User: Which surface of this deaminase from Acidimicrobiia does my antibody Fv cover?

Target: MAAPVGPYTPAVRAGPWLVCSGQVGITPGDTPVLAEGLDAQVRQAMANVAALLEGQGLGWRDVVKATVFLADIADYVAFNEVYVEALGDHRPARSVVAVAGLPLGALVEIEVWAYSGADTGG

Starting design: VH: QVQLQESGAGLVKPSETLSLTCGVAGGSIGIYLWSWIRQPPGKGLEWIGEISAKGRTYYNPSLKSRVTISVDTSKSQFSLKLSSVTAADTAVYYCARLDLITQGYMAYAYWGQGTLVTVSS VL: DIQMTQSPSILSASVGDRVTITCRASQSISDGLAWYQQKPGKAPTLVIYDATNLQSGVPSRFSGTESGTEFTLTISSLQPDDFATYYCQQLFKRPLTFGQGTKLEIK

This is the structural model for those sequences.
Amino acid sequence: MAAPVGPYTPAVRAGPWLVCSGQVGITPGDTPVLAEGLDAQVRQAMANVAALLEGQGLGWRDVVKATVFLADIADYVAFNEVYVEALGDHRPARSVVAVAGLPLGALVEIEVWAYSGADTGG
Amino acid sequence: QVQLQESGAGLVKPSETLSLTCGVAGGSIGIYLWSWIRQPPGKGLEWIGEISAKGRTYYNPSLKSRVTISVDTSKSQFSLKLSSVTAADTAVYYCARLDLITQGYMAYAYWGQGTLVTVSS
Amino acid sequence: DIQMTQSPSILSASVGDRVTITCRASQSISDGLAWYQQKPGKAPTLVIYDATNLQSGVPSRFSGTESGTEFTLTISSLQPDDFATYYCQQLFKRPLTFGQGTKLEIK
């Protein structure tokens, strides 16, 4: 993942936990931009989370808690559609809330906690 | 505790615009999705569309060209306009709040009592 | 659009019967299904949300199950108050479509 652009660390190890900064749907590459539209931003945000996890030898199946921030509650149904497609039958604990605004004018931001133990999620 | 009440004309002439208002009492418009759903006499329920407090709308594609849903947060109201009506638009019209009861999927836990609108040719 | 097909259209039963109403989705909808009860002249009322969760205030004789794209509403011992029309609705993808309804009548 790209280096942080502000006063934070993208992922922090605390014992067996990996605590990740929230991810918005910024595309990778030489000229990163927000993906266009809710579906693409959710997919990109989830991919950015996956990249943070992979840097520590983990994946989405190791996620125990996800916190999702939406710019508008009207996107809840569409968010779920993409999220369920990406996660299949994996169901981490989850909170979804609508907020007044997100960085860069993003439509979605996803924050996760992952557990690096052998029996995560069962 | 939250109560929804439909109001508007019960009789509309063909080719004119159906116009309804849903008043919301005992709660805030601010964080929910608000919907219109209709039921022709003796028939099933049809989802018309929804609006957020920020004015974001989503309409049933079958009605999209004729439907406008709007919200007035200062009056705790949202409204439906359906243009170019025909006899097929005769139905009981419900307003409803789309709720997130748990962190799963949404559902309609709160409904208005419904109002019959007849399109008479 | 996701089509929701209910069966049967009409179900005749007696008080005390166990009844099952079925709803099939035209594609996967995960757990995004609700069941509603509607009595004549009244608005629908929520019975089940998230396919299997009982709404507050609904009697425990109501239950929901899910298997793939097939969903059921079961009433374990039918009471007089349960004679009504029942609708399923998918909440997975807009437009948020309803089944055509099942009328539960006294035999």
């Amino acid at each position: 993942m790209a280096a942080p652009v502000g006063p934070y660390t993208p992922a922090v190890r605390a014992g067996p936990w990996l605590v990740c900064s929230g991810q918005v749907g910024i595309t990778p590459g030489d000229t990163p931009v927000l993906a266009e539209g809710l579906d693409a931003q959710v997919r990109q945000a989830m991919a950015n989370v996956a990249a943070l996890l992979e840097g520590q030898g983990l994946g989405w199946r190791d996620v125990v808690k996800a916190t999702v921030f939406l710019a508008d509650i009207a996107d809840y149904v569409a968010f779920n559609e993409v999220y369920v497609e990406a996660l299949g039958d994996h169901r981490p604990a989850r909170s979804v809330v609508a907020v007044a605004g997100l960085p860069l004018g993003a439509l979605v931001e996803i924050e996760v906690w992952a557990y690096s133990g052998a029996d995560t999620g069962g | 505790q939250v109560q929804l009440q439909e109001s508007g004309a019960g009789l509309v002439k063909p080719s004119e615009t159906l116009s309804l208002t849903c008043g919301v009492a005992g709660g805030s418009i601010g964080i929910y999705l608000w919907s219109w759903i209709r039921q022709p006499p003796g028939k099933g329920l049809e989802w018309i569309g929804e609006i957020s407090a920020k004015g974001r709308t989503y309409y049933n594609p079958s009605l999209k060209s004729r439907v406008t849903i709007s919200v007035d947060t200062s009056k705790s109201q949202f409204s439906l306009k359906l243009s170019s009506v025909t006899a097929a638009d005769t139905a009981v019209y419900y307003c409803a709040r789309l709720d997130l009861i748990t962190q799963g999927y949404m559902a309609y836990a709160y409904w208005g009592q419904g109002t019959l609108v007849t399109v008479s040719s | 659009d996701i089509q929701m097909t209910q069966s049967p259209s009409i179900l005749s039963a007696s008080v005390g019967d166990r009844v099952t109403i079925t709803c099939r989705a035209s594609q996967s909808i995960s757990d995004g299904l609700a069941w509603y009860q509607q009595k004549p002249g009244k608005a629908p009322t929520l019975v089940i949300y998230d396919a299997t969760n009982l709404q507050s205030g609904v009697p425990s004789r109501f239950s929901g199950t899910e298997s793939g794209t097939e969903f059921t509403l079961t009433i374990s011992s039918l009471q007089p108050d349960d004679f009504a029309t029942y609708y399923c609705q998918q909440l997975f993808k807009r437009p948020l479509t309803f089944g055509q309804g099942t009328k539960l009548e006294i035999k």

Model: It covers a mostly helical stretch around target Asp72 to Glu81, plus nearby strand and loop residues. All structures and binding changes here are computed predictions, not laboratory measurements. Numbering is sequential along each chain, and antibody residues are marked VH or VL.

User: What happens in a trial of VH Gln103 to Met, in CDR-H3?

Model: The swap is predicted to be damaging. The glutamine hydrogen-bonds through its backbone to target Tyr76 and Arg94, and also bonds to the backbone of target Val96. Methionine lacks the side-chain amide that probably makes that last bond, though the variant cannot be placed reliably enough to check.

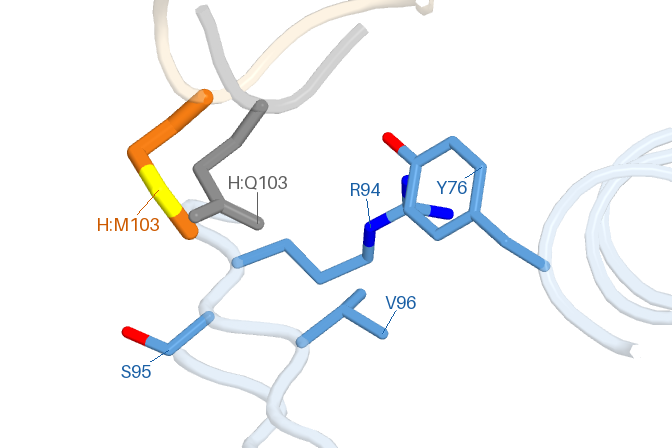
VH Gln103 to Met, with the old side chain gray, the new one orange, and target Tyr76, Arg94, Ser95 and Val96 blue. Only one of the repeated predictions is pictured each time, with dashes for its possible hydrogen bonds; the text counts only contacts that most of the models share.

User: And VH Leu100 to Gly, in the same loop?

Model: Predicted affinity decreases. Leucine rests against target Tyr76, and glycine has no side chain to offer that aromatic residue. Lost hydrophobic packing is a likely cause, but the new arrangement is uncertain.

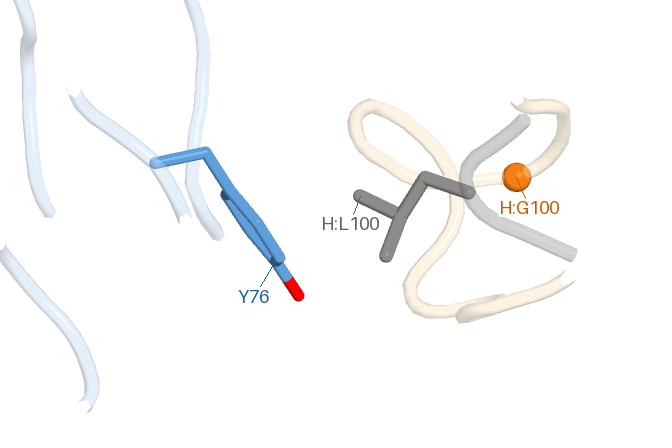
VH Leu100 to Gly, beside target Tyr76.

User: What about VH Gly104 to Tyr?

Model: This is predicted to be damaging. The backbone of this CDR-H3 glycine hydrogen-bonds to target Tyr76 and Asn80. Such a close approach may leave no room for a ring, although there is no dependable structure of the variant.

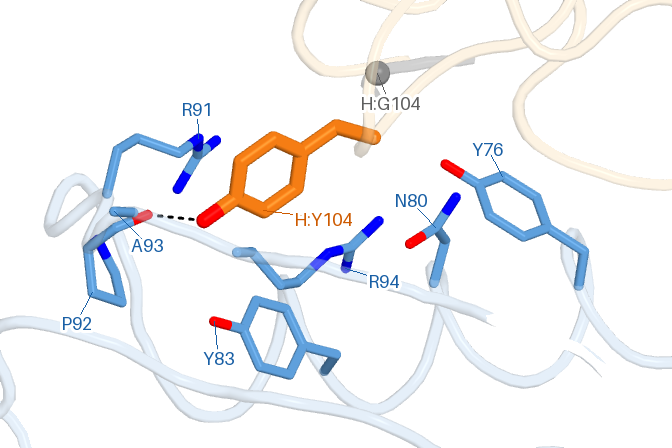
VH Gly104 to Tyr, with target residues including Tyr76, Asn80 and Tyr83.

User: How does VH Arg56 to Tyr fare, in CDR-H2?

Model: Predicted affinity decreases sharply. Arginine lies against target Asp72 and forms a salt bridge with target Asp75. Tyrosine both removes the charge and brings a rigid ring to this acidic patch. Its placement is unresolved, and this trial cannot separate the two effects.

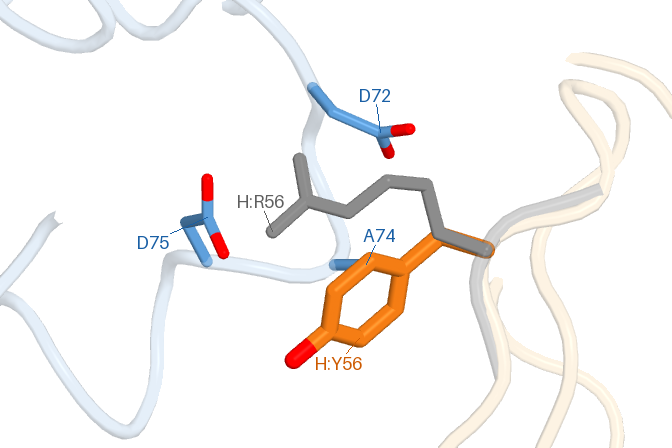
VH Arg56 to Tyr, near target Asp72, Ala74 and Asp75.

User: What does VL Phe92 to Leu do, in CDR-L3?

Model: It lowers predicted affinity. The phenylalanine ring sits against target Glu81. A smaller, branched leucine may cover this part of the helix less well, but its contacts cannot be assigned with confidence.

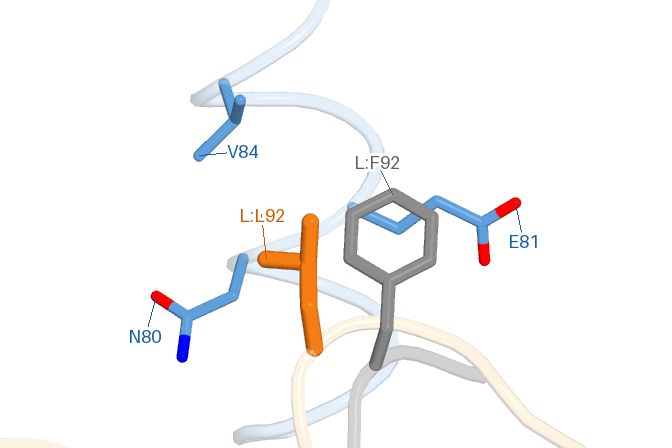
VL Phe92 to Leu, with target Asn80, Glu81 and Val84.

User: And VH Leu100 to Trp?

Model: The swap is predicted to be damaging. No trustworthy binding geometry emerges, but tryptophan may be too bulky for leucine's place against target Tyr76. Together with the glycine result, this suggests a preference for medium size.

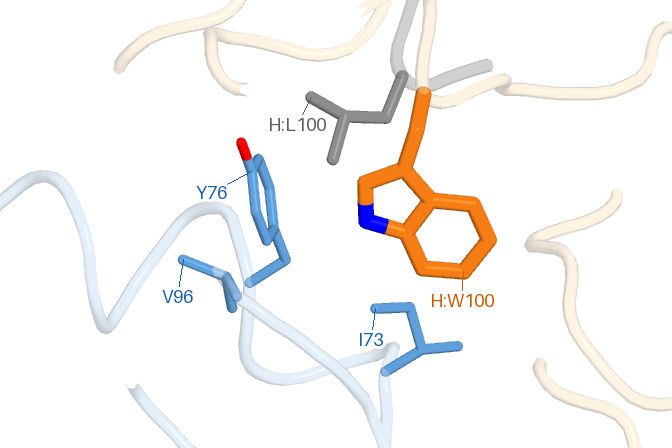
VH Leu100 to Trp, with target Ile73, Tyr76 and Val96.

User: What about VL Phe92 to Trp?

Model: Predicted affinity falls, and it is unclear how this variant would sit on the target. Aromatic character alone seems insufficient beside target Glu81, so phenylalanine's particular size and shape may matter.

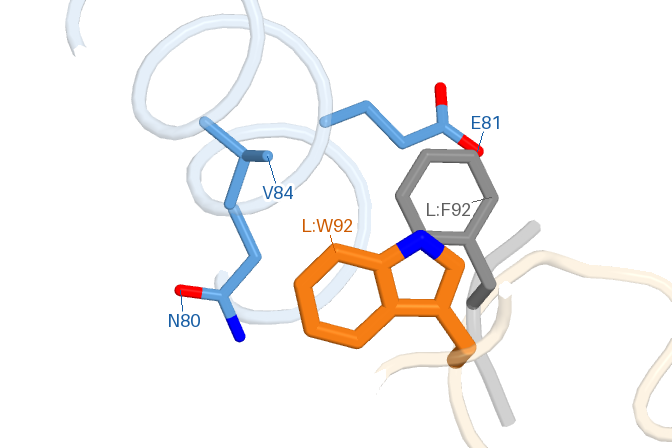
VL Phe92 to Trp, near target Asn80, Glu81 and Val84.

User: And its neighbour, VL Lys93 to Met?

Model: That is predicted to be damaging, so the starting design remains the current lead. Lysine lies along target Glu81 and forms a salt bridge with it. Methionine is similarly long but neutral, which points to the lost charge, though the modelled complex is too uncertain to confirm this.

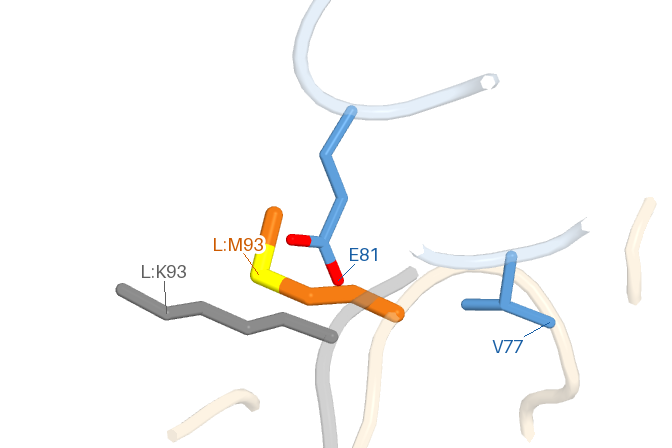
VL Lys93 to Met, with target Val77 and Glu81.

User: What happens with VL Ser30 to Asp, in CDR-L1?

Model: Predicted affinity increases, and this variant becomes the current lead. Serine hydrogen-bonds to target Arg91, whereas aspartate forms a salt bridge with it and also touches target Val84. Pairing a negative charge with that loop arginine plausibly explains the gain.

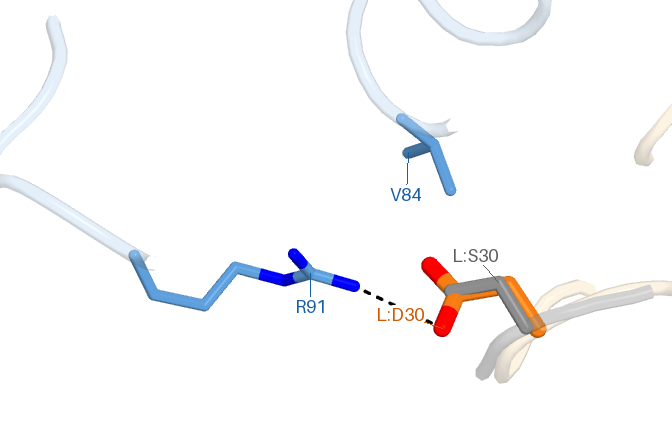
VL Ser30 to Asp, with target Val84 and Arg91.

User: How about VH Ile31 to Gly, in CDR-H1?

Model: The swap is predicted to be advantageous and joins VL Asp30 in the current lead. Both isoleucine and glycine only graze target Ile73, and VH Gly104 loses its backbone hydrogen bond to target Asn80. These contacts do not explain the improvement.

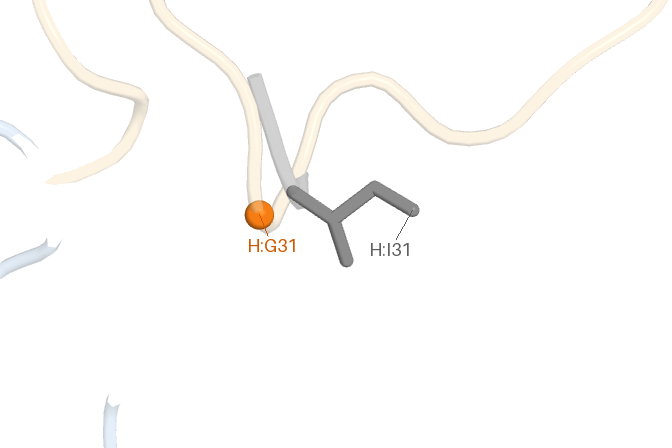
VH Ile31 to Gly, with no target residue close enough to be drawn.

User: What does VH Lys54 to Ile do, in CDR-H2?

Model: Predicted affinity decreases, so lysine stays. It hydrogen-bonds to the backbone of target Ala71 and Val99 and leans on target Asp72, while isoleucine keeps only the last contact. Elsewhere, VH Arg56 gains a salt bridge to target Asp72 but leaves target Ala74, and VH Gly104 regains its bond to target Asn80. Those gains apparently cannot replace an amino group that reaches two target loops.

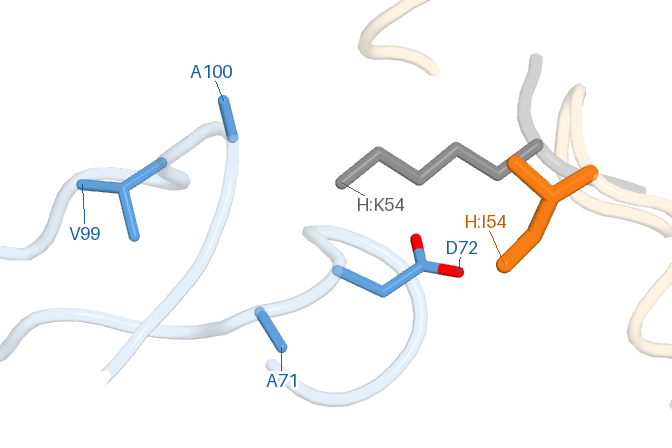
VH Lys54 to Ile, with target Ala71, Asp72, Val99 and Ala100.

User: And VH Arg56 to Ala?

Model: It is predicted to be tolerated, with about the same result as the current lead, which keeps arginine. Alanine gives up the salt bridge to target Asp75 and only brushes target Asp72 and Ala74, where arginine packs. Meanwhile, VH Gln103 gains contact with target Ser95, and VH Gly104 recovers its bond to target Asn80. The charge therefore looks dispensable. Tyrosine's large penalty may come from its ring, although that trial uses the starting design.

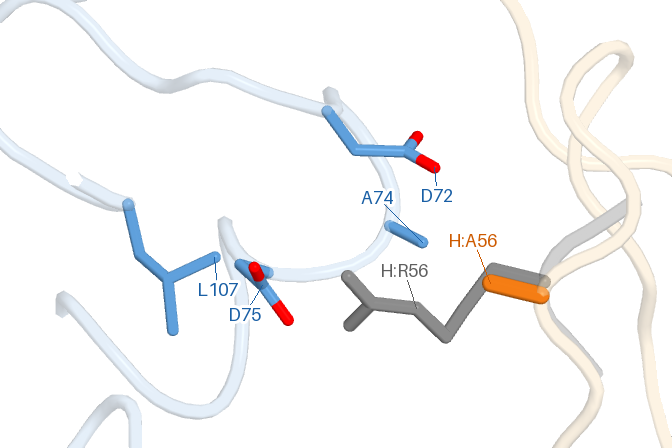
VH Arg56 to Ala, with target Asp72, Ala74, Asp75 and Leu107.

User: How does VH Leu33 to Val fare, in CDR-H1?

Model: Predicted affinity increases, and valine enters the current lead. Just before the swap, leucine packs only against target Ala74, whereas valine meets both Ile73 and Ala74. VH Arg56 also settles against target Asp75, while VH Met106 loses contact with target Ile73. The shorter hydrophobic side chain seems to fit this end of the helix better.

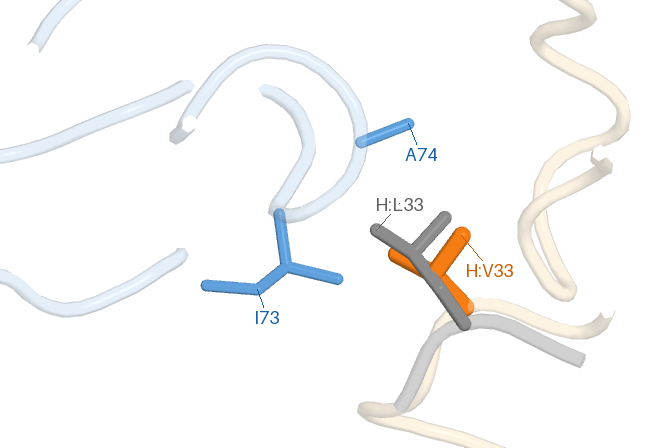
VH Leu33 to Val, beside target Ile73 and Ala74.

User: What about VH Leu100 to Met?

Model: Predicted affinity is essentially unchanged, and the current lead retains leucine. Methionine preserves the packing against target Tyr76, although VH Gln103 loses its backbone bond to target Arg94. Alongside glycine and tryptophan, this supports a preference for a medium hydrophobic side chain.

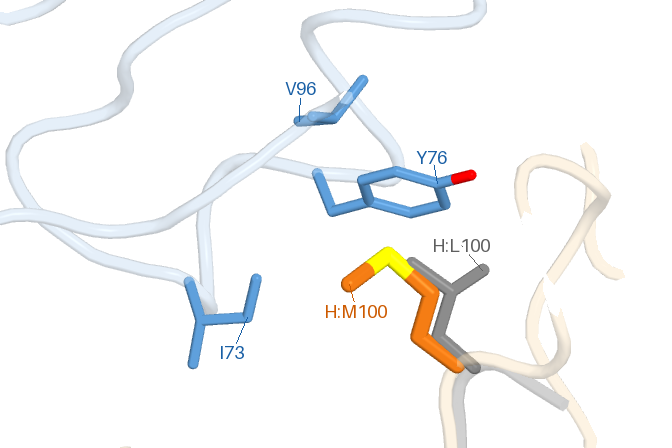
VH Leu100 to Met, near target Ile73, Tyr76 and Val96.

User: And VH Glu50 to Tyr, in CDR-H2?

Model: This swap is predicted to be advantageous and is carried forward. Glutamate only skims target Ala74, and tyrosine makes similarly faint contact with target Ala74 and Val77. Around it, VH Tyr58 gains packing against target Asp75 and Ala78, and VL Arg94 against target Ala78. Lost are the VH Gln103 backbone bond to target Arg94 and the contacts of VL Asp30 with target Val84 and VL Phe92 with target Glu81. The benefit may be indirect, from repositioning neighbours or removing a negative charge near an acidic surface.

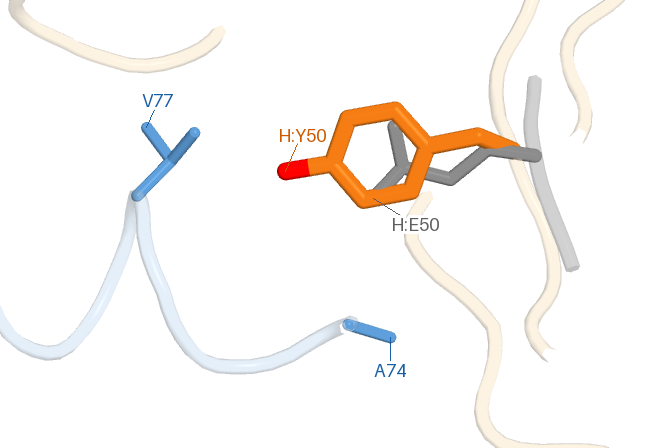
VH Glu50 to Tyr, with target Ala74 and Val77.

User: Which design comes out best overall?

Model: The one combining VL Ser30 to Asp, VH Ile31 to Gly, VH Leu33 to Val and VH Glu50 to Tyr. It is predicted to be far better than the start, and its interface is modelled with confidence.

Final design: VH: QVQLQESGAGLVKPSETLSLTCGVAGGSIGGYVWSWIRQPPGKGLEWIGYISAKGRTYYNPSLKSRVTISVDTSKSQFSLKLSSVTAADTAVYYCARLDLITQGYMAYAYWGQGTLVTVSS VL: DIQMTQSPSILSASVGDRVTITCRASQSIDDGLAWYQQKPGKAPTLVIYDATNLQSGVPSRFSGTESGTEFTLTISSLQPDDFATYYCQQLFKRPLTFGQGTKLEIK

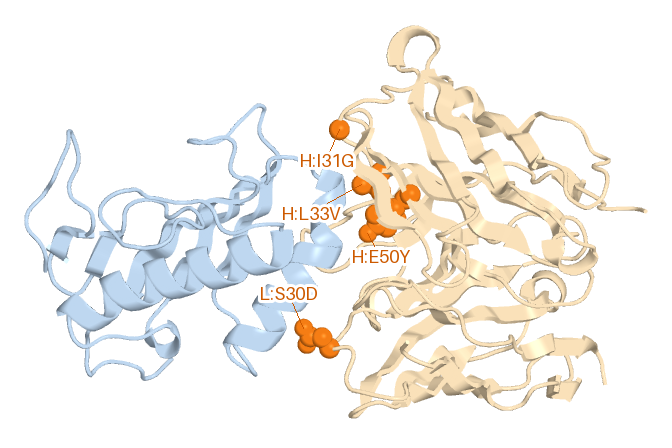
The whole final complex, with the target pale blue, the binder pale orange and side chains that differ from the start as orange spheres.

User: What does this target want from a binder?

Model: The predictions favor a close CDR-H3 fit around target Tyr76: leucine or methionine at VH 100, packing from VH Met106, and hydrogen bonds from VH Gly104 and Gln103, the latter also reaching target Val96. Along the helix, they favor compact VH Val33 against target Ile73 and Ala74, and VL Phe92, which ends up against target Val84. VH Gly31 and Tyr50 are preferred despite little direct contact.

Around this core, they favor complementary polar groups: VL Asp30 for target Arg91, VH Lys54 for the backbone of target Ala71 and Val99, and VL Lys93 beside target Glu81. In the final model, the salt bridge to that glutamate comes from VL Arg94, while VH Ser52 and Tyr58 hydrogen-bond to target Asp72 and Asp75 respectively, though no trial tests these antibody positions.

The predictions argue against large rings at VH 56, 100 and 104, glycine at VH 100, leucine or tryptophan at VL 92, and nonpolar replacements for VH Lys54, VH Gln103 or VL Lys93.